# Antibody Fv variants against an Actinomycetes thioredoxin family protein

The target was a thioredoxin family protein from Actinomycetes: MTATVQFDVFTSAFCGACTRTRAVLARAAEYIPGSTVVEHPIETEPDLAESLGIASTPTVIVRDSTGAEALRLTGVPNVHHVLAAGVRVLEQAPPHVPSP

The starting Fv, with VH and VL each numbered sequentially, was: VH: QVQLQQPGAELVKPGASVKLSCKASGYTFTYYDMHWVKQRPGRGLEWIGRIDPNNGVAAYNEKFKSKATLQVDKPSSTAYMQLSSLTSEDSAVYYCARGLKGPGMELDYWGQGTTLTVSS VL: QAVVTQESALTTSPGETVTLTCRSSTGAVTTSDDANWVQEKPDHLFTGLIGGTDVRVPGVPARFSGSLIGDKAALTITGGQTEDEAIYFCALRSPDSWVFGGGTKLTVL

Backbone model:
Amino acid sequence: MTATVQFDVFTSAFCGACTRTRAVLARAAEYIPGSTVVEHPIETEPDLAESLGIASTPTVIVRDSTGAEALRLTGVPNVHHVLAAGVRVLEQAPPHVPSP
Amino acid sequence: QVQLQQPGAELVKPGASVKLSCKASGYTFTYYDMHWVKQRPGRGLEWIGRIDPNNGVAAYNEKFKSKATLQVDKPSSTAYMQLSSLTSEDSAVYYCARGLKGPGMELDYWGQGTTLTVSS
Amino acid sequence: QAVVTQESALTTSPGETVTLTCRSSTGAVTTSDDANWVQEKPDHLFTGLIGGTDVRVPGVPARFSGSLIGDKAALTITGGQTEDEAIYFCALRSPDSWVFGGGTKLTVL
Repeated sequence: MTATVQFDVFTSAFCGACTRTRAVLARAAEYIPGSTVVEHPIETEPDLAESLGIASTPTVIVRDSTGAEALRLTGVPNVHHVLAAGVRVLEQAPPHVPSP
Repeated sequence: QVQLQQPGAELVKPGASVKLSCKASGYTFTYYDMHWVKQRPGRGLEWIGRIDPNNGVAAYNEKFKSKATLQVDKPSSTAYMQLSSLTSEDSAVYYCARGLKGPGMELDYWGQGTTLTVSS
Repeated sequence: QAVVTQESALTTSPGETVTLTCRSSTGAVTTSDDANWVQEKPDHLFTGLIGGTDVRVPGVPARFSGSLIGDKAALTITGGQTEDEAIYFCALRSPDSWVFGGGTKLTVL
């Protein structure tokens, strides 16, 4: 199995920063093979947001191929930050085998 | 351990072409772009271009578009830069350096450089 | 084409904090310029320090940090050490290209 990375973005309504973050993630994902972006509006997923300790929006959780949280970005990242995070996650995770 | 191996020196005659190599090891070759940088004494660094090893697509500094051609060989994890119609202005140290894919750059690991001397 | 300008030379002492700057001829440096910092030590030993304005390359000591200060990109070395004596280049993104500054020679006495 090829290593993958998932970006879970937590958003709220009427949030300009969330709109900018969506755009940044979409652009970065074009360059990261095996990446996905999943949006989690905190209004419709409050239990998930609480269980993960989401204190502000936007928050992006970067997950490795096992689904484990590798790092967390708060505020609006730029394209470079997302690219660097994504590639580092891909390089650190072994193919198929979950990371410790 | 990330390593980018380059030959130490090349001596060529004006008007010829040369193909400089950069052998990558210690990482997944297709996950990063390969960049090329020129250094002449007292003249700092010039970015020549980059190539995505996954699809062979390159981008060039306008100054070098007619001078340099970037290529990769995925099976050997080797990047190449061909320089054509050589003149004394091409005498320099040429580095390969690993960077992030796409529009980003983060030239974290560099080769030791190849010293190209163009002399009659 | 943009011209990227750096101090030609700076001198500091061990334990001091020093800030190197990187200016663009086209205007204020922003995060969209994706400032990068590289270090050159003797015998052509280049290593990357910072990309994306403030993202430290893994393994680079924490005393190196990148930022924007006023209209410029900046590399700050907090508590500089004698092994930090080197030439430091910045690079700024331009459309479909990158432009290096002239480099700052940092002397640590």

All structures and binding outcomes here were computed predictions, with no experimental measurements behind them.

## CDR-H1 and the light chain contacts

The first variant, VH Y31V + VH Y32H + VL G51Q, was predicted to bind worse than the starting design. In the starting CDR-H1, VH Tyr31 lay against target Leu90 and Glu91, and VH Tyr32 against target Val87 and Glu91, while the framework residue VL Gly51 only grazed target His80. The variant could not be placed reliably on the target, so its contacts were unknown. Smaller side chains may have covered this stretch of helix less well, or glutamine may have crowded the target histidine. The starting design remained the incumbent.

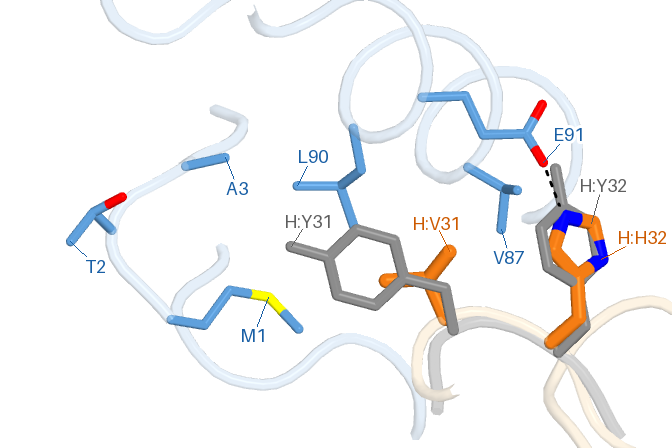
VH Y31V + VH Y32H near target Val87, Leu90 and Glu91, with old side chains in gray, new ones in orange and target residues in blue. These views use one predicted model apiece and draw its polar contacts as dashes; the text goes by what most predictions agree on, which may be fewer bonds.

VH Y32W + VL D34Y + VL G51A was predicted to bind better and became the incumbent. VH Trp32 kept the tyrosine's contact with target Val87, reached Arg88 and formed a hydrogen bond to Glu91. Where VL Asp34 had scarcely met target His80, the new tyrosine rested against it and hydrogen-bonded to target Arg27. VL Ala51 made no lasting contact.

Elsewhere, VH Leu100 gained target Leu83, VH Pro103 gained target Arg27, and the backbone of VL Gly52 bonded to target Asn78. Tryptophan and tyrosine each combine a broad ring with a hydrogen-bonding group, which plausibly suited this mixed polar and nonpolar surface, although the gain could not be assigned to any one replacement.

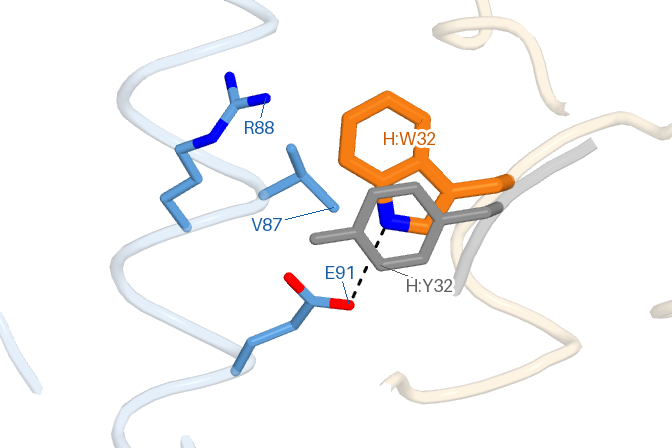
VH Y32W beside target Val87, Arg88 and Glu91.

With VH G104L + VL D54S + VL V55Y, the Fv was predicted to bind worse, and the incumbent stayed. In the incumbent, the backbone of VH Gly104 hydrogen-bonded to target His80, VL Asp54 bonded to target Asn78, and VL Val55 sat against target Asn78 and His81. No dependable binding geometry emerged for the variant. Leucine and tyrosine may have been too bulky for these close approaches, and serine may have been too short to replace the aspartate.

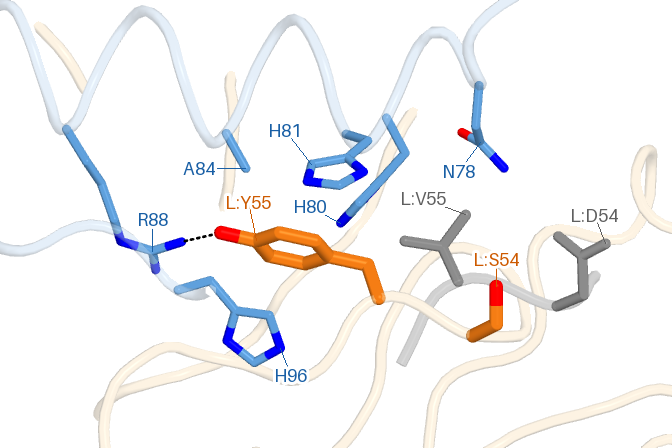
VL D54S + VL V55Y with nearby target residues, including Asn78, His80 and His81.

The pair VH Y31R + VL D54F was predicted to bind worse and was not kept. VH Arg31 still lay against target Leu90 and added a hydrogen bond to its backbone, but it lost the tyrosine's contact with target Glu91 and formed no salt bridge with it. VL Phe54, whose ring lacks a hydrogen-bonding group, only brushed target Asn78, and VL Val55 lost its contact there too. The loosening around that asparagine was a possible cause, though either replacement could have contributed.

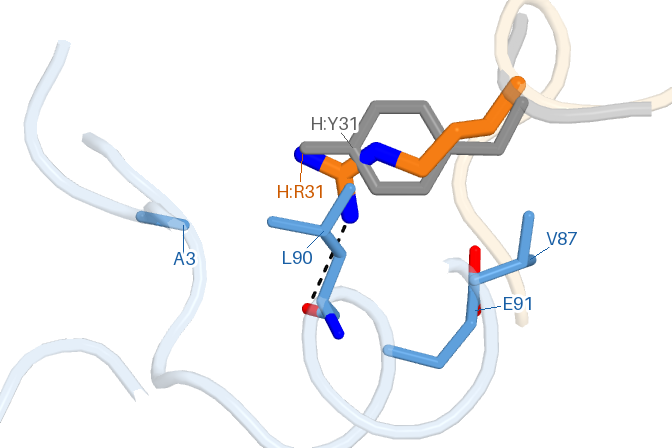
VH Y31R near target Val87, Leu90 and Glu91.

VH Y31K + VH W32M was predicted to bind far worse, leaving the incumbent in place. It removed both CDR-H1 rings, which had together covered target Val87, Arg88, Leu90 and Glu91, and its position on the target was uncertain. Flexible lysine and methionine were probably poor substitutes for flat aromatic surfaces, and a methionine side chain could not donate a hydrogen bond to target Glu91.

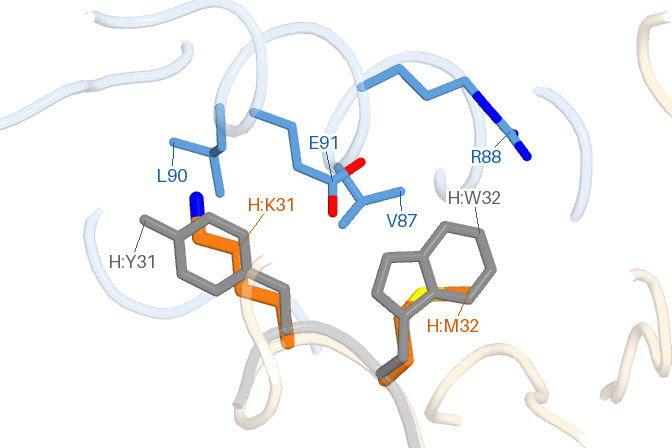
VH Y31K + VH W32M, overlaid on the incumbent's pose, with target Val87, Arg88, Leu90 and Glu91.

## CDR-H3 and the surroundings of target His80

The single replacement VH L100W was predicted to bind far worse and was dropped. VH Leu100, in CDR-H3, had nestled among target His80, Leu83, Ala84 and Val87, a largely nonpolar face of the helix. The tryptophan variant yielded no trustworthy complex. Since both side chains are hydrophobic, the likely problem was size or shape, with the rigid indole unable to fit where leucine had.

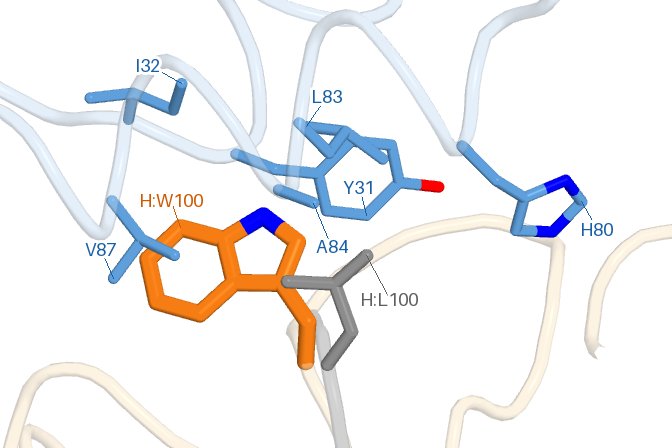
VH L100W, superimposed on the incumbent's pose, among target His80, Leu83, Ala84 and Val87.

A variant carrying only VL G52S was predicted to bind about as well as the incumbent, which was retained. The glycine's backbone hydrogen bond to target Asn78 gave way to contact between the serine and target His80. VH Pro103 also lost target Arg27, and VL Val55 lost target Asn78. This CDR-L2 position apparently had room for a small side chain, but the exchange of contacts brought no net benefit.

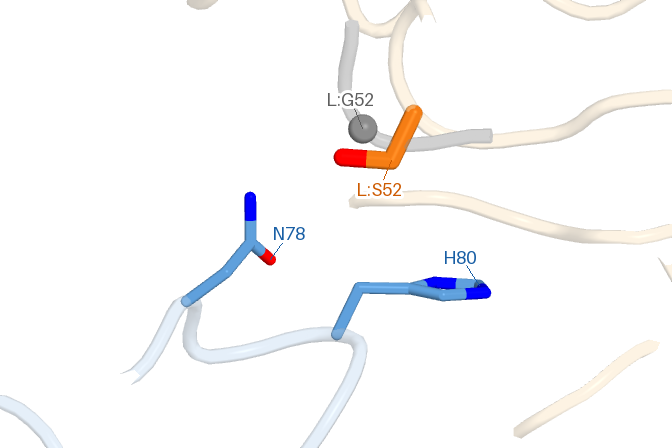
VL G52S next to target Asn78 and His80.

VH G104N alone gave an Fv predicted to bind far worse, so the glycine stayed. Its backbone had hydrogen-bonded to target His80, and the asparagine variant could not be positioned with confidence. A backbone bond can still depend on residue identity, because glycine permits close approaches and loop conformations that other residues resist. Either property may have mattered here.

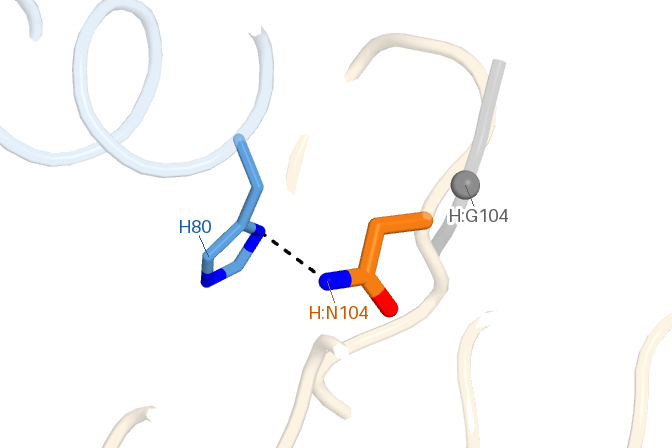
VH G104N beside target His80.

VH P103T + VH G104N was also predicted to bind far worse than the incumbent and was discarded. VH Pro103 had leaned on target Arg27 and target Tyr31, in another helix, while the adjacent glycine bonded to target His80. Again there was no reliable structure to inspect. Threonine did not rescue the asparagine, and because VH G104N was so damaging alone, the variant said little about the proline's own value.

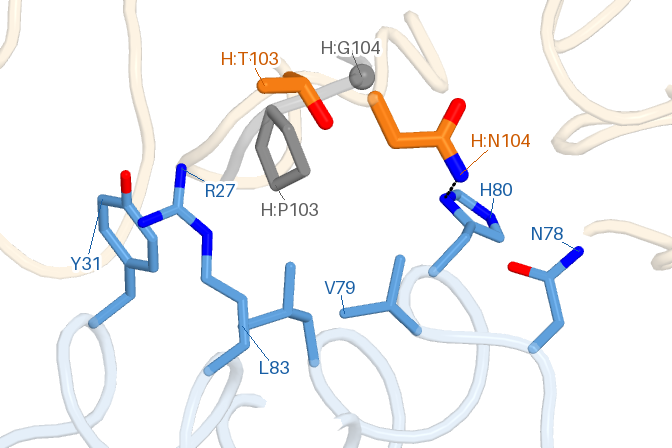
VH P103T + VH G104N with target Arg27, Tyr31, Val79 and His80.

## CDR-H3 and CDR-L2 along the target helix

The variant VH E106Y + VL P58W was predicted to bind better, and both replacements were carried forward. In the incumbent, VH Glu106 had formed a salt bridge with target Arg88. The tyrosine gave that up and settled against target His80 and Ala84. VL Trp58 touched target Arg88, as the proline had, and VH Pro103 gained target Val79.

An exposed salt bridge often contributes little because both charges are well solvated when apart, so aromatic packing may have been the better trade. An indole also offers arginine a broad face for cation–π interaction. This variant alone did not separate the two replacements.

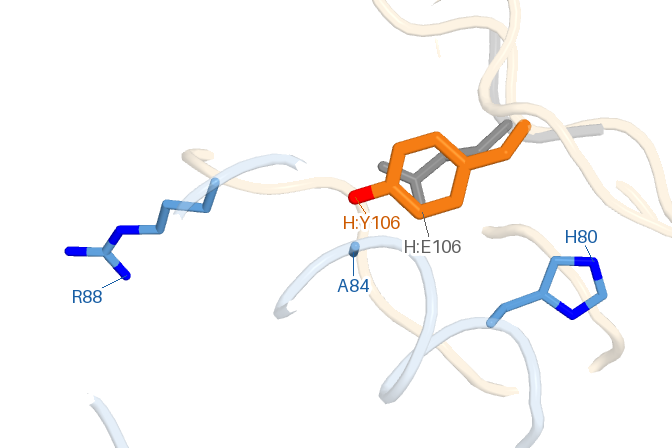
VH E106Y near target His80, Ala84 and Arg88.

VH L100D + VH G104T + VL V55P was predicted to bind far worse than the new incumbent and was set aside. VH Leu100 had covered target Leu83, Ala84 and Val87, VH Gly104 had bonded to target His80, and VL Val55 had touched target Asn78, His80 and His81. The variant's contacts could not be established. A charge against a nonpolar patch, a branched residue in place of glycine and a proline constraining CDR-L2 were all plausible liabilities.

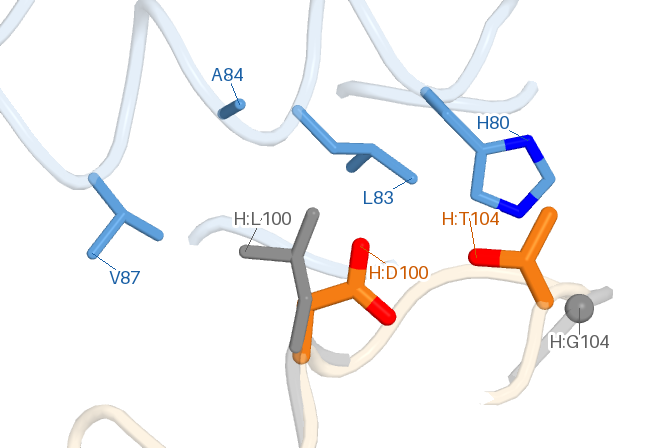
VH L100D + VH G104T, placed in the incumbent's pose, with target His80, Leu83, Ala84 and Val87.

After the lone replacement VL V55G, the Fv was predicted to bind better and took over as the incumbent. The valine had contacted target Asn78, His80 and His81, whereas glycine only skimmed Asn78 and His81. However, the backbone of neighbouring VL Arg56 now hydrogen-bonded to target His81, and VH Leu100 regained target His80, although VH Tyr106 lost target Ala84. Removing the side chain probably let the loop's backbone settle closer, so that the benefit appeared at other positions.

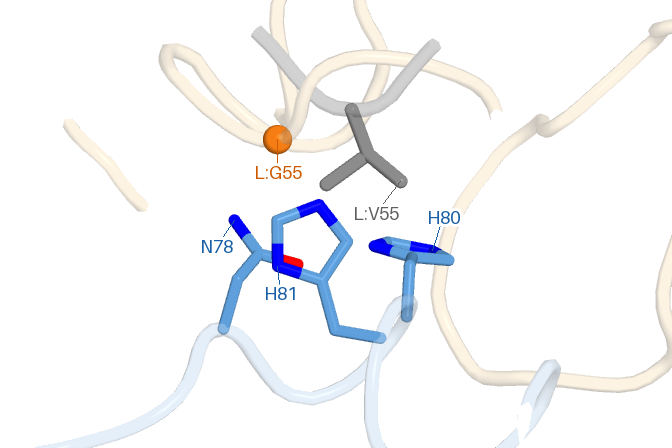
VL V55G alongside target Asn78, His80 and His81.

VH L100I + VL G55V + VL W58P was predicted to bind far worse, and the incumbent stood. VH Leu100 had contacted target His80, Leu83, Ala84 and Val87, VL Gly55 had lightly met target Asn78 and His81, and VL Trp58 had rested on target Arg88. No credible arrangement was found for the variant. Isoleucine branches nearer the backbone and may have fitted less well, but both VL replacements reversed changes from earlier improvements, so it could not be blamed alone.

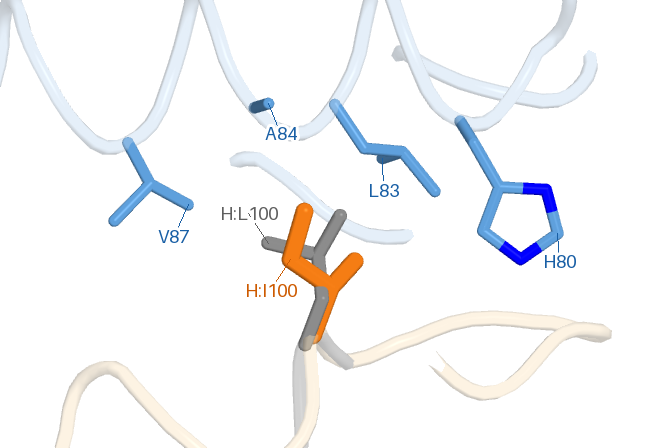
VH L100I facing target His80, Leu83, Ala84 and Val87.

The reversion VH Y106E was predicted to bind far worse and was not adopted. The tyrosine had lain against target His80, while the glutamate hardly reached target Ala84 and did not recover its former salt bridge. The losses spread: VH Tyr31 left target Val87, VL Tyr34 lost its bond to target Arg27, and VL Arg56 lost its bond to target His81. This isolated VH Tyr106 as important in this background, perhaps because its ring helped seat the surrounding loops.

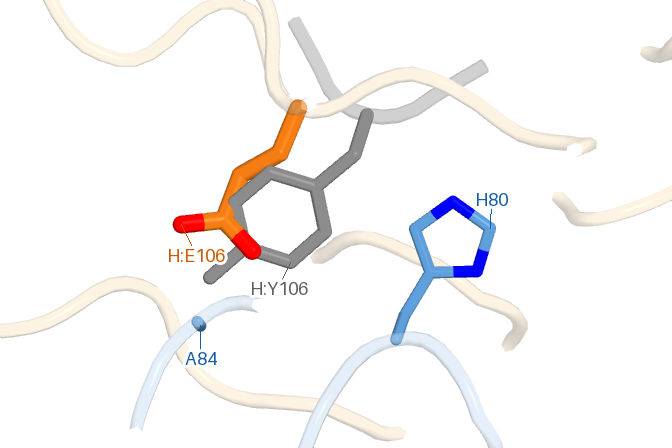
VH Y106E with target His80 and Ala84.

With the reversion VL W58P, the design was predicted to bind worse, so the tryptophan was kept. It had rested against target Arg88, whereas proline now made no persistent contact with the target. A new contact between VL Ala51 and target His80 did not compensate. The tryptophan therefore contributed in its own right, probably through its reach and broad ring, though reverting it cost less than reverting VH Tyr106.

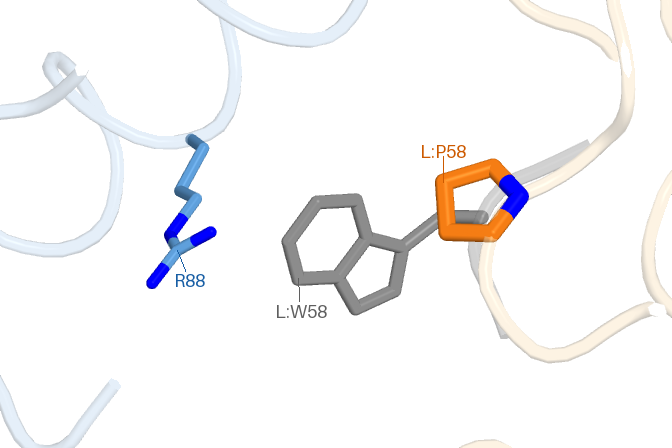
VL W58P beside target Arg88.

## The whole interface

The best design was the incumbent established by VL V55G. It carried VH Y32W + VH E106Y + VL D34Y + VL G51A + VL V55G + VL P58W and was predicted to bind far better than the start, with moderate confidence in the modelled interface.

Its sequence was: VH: QVQLQQPGAELVKPGASVKLSCKASGYTFTYWDMHWVKQRPGRGLEWIGRIDPNNGVAAYNEKFKSKATLQVDKPSSTAYMQLSSLTSEDSAVYYCARGLKGPGMYLDYWGQGTTLTVSS VL: QAVVTQESALTTSPGETVTLTCRSSTGAVTTSDYANWVQEKPDHLFTGLIAGTDGRVWGVPARFSGSLIGDKAALTITGGQTEDEAIYFCALRSPDSWVFGGGTKLTVL

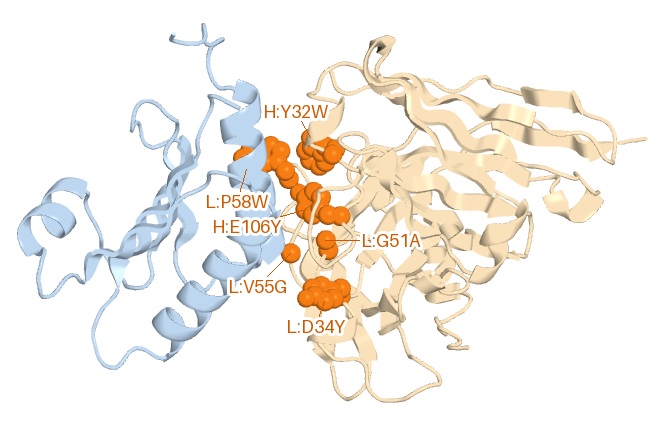
The whole final complex, with the target in pale blue, the binder in pale orange and side chains that differ from the start as orange spheres.

The predictions favored a binder that covered the target helix from Val79 to Glu91 and also reached target Asn78, Arg27 and Tyr31. At the centre, they favored a medium-sized aliphatic residue, VH Leu100, against target Leu83, Ala84 and Val87. Target His80 was best served by the rings of VH Tyr106 and VL Tyr34 and the backbone of VH Gly104, with VH Pro103 meeting the neighbouring helix. Further along, aromatic residues were preferred: VH Tyr31 and Trp32 around target Val87 and Glu91, and VL Trp58 at target Arg88. Support for VH Tyr106 and VL Trp58 came from single replacements, whereas the other rings were tested only in combinations.

Near target Asn78 and His81, the predictions favored a compact CDR-L2, with glycine at VL position 55 and hydrogen bonds from VL Asp54 and the backbones of VL Gly52 and Arg56. Serine was tolerated at VL position 52. VL Arg93 remained close to the like charge of target Arg27, a possible liability that no variant tested.

The predictions weighed most clearly against tryptophan at VH position 100, asparagine at VH position 104, and a return to VH Glu106 or VL Pro58. On the weaker evidence of combined replacements, they also disfavored aspartate or isoleucine at VH position 100, other side chains at VH position 104, smaller or flexible substitutes for the CDR-H1 rings, and bulky or rigid residues at VL positions 54 and 55.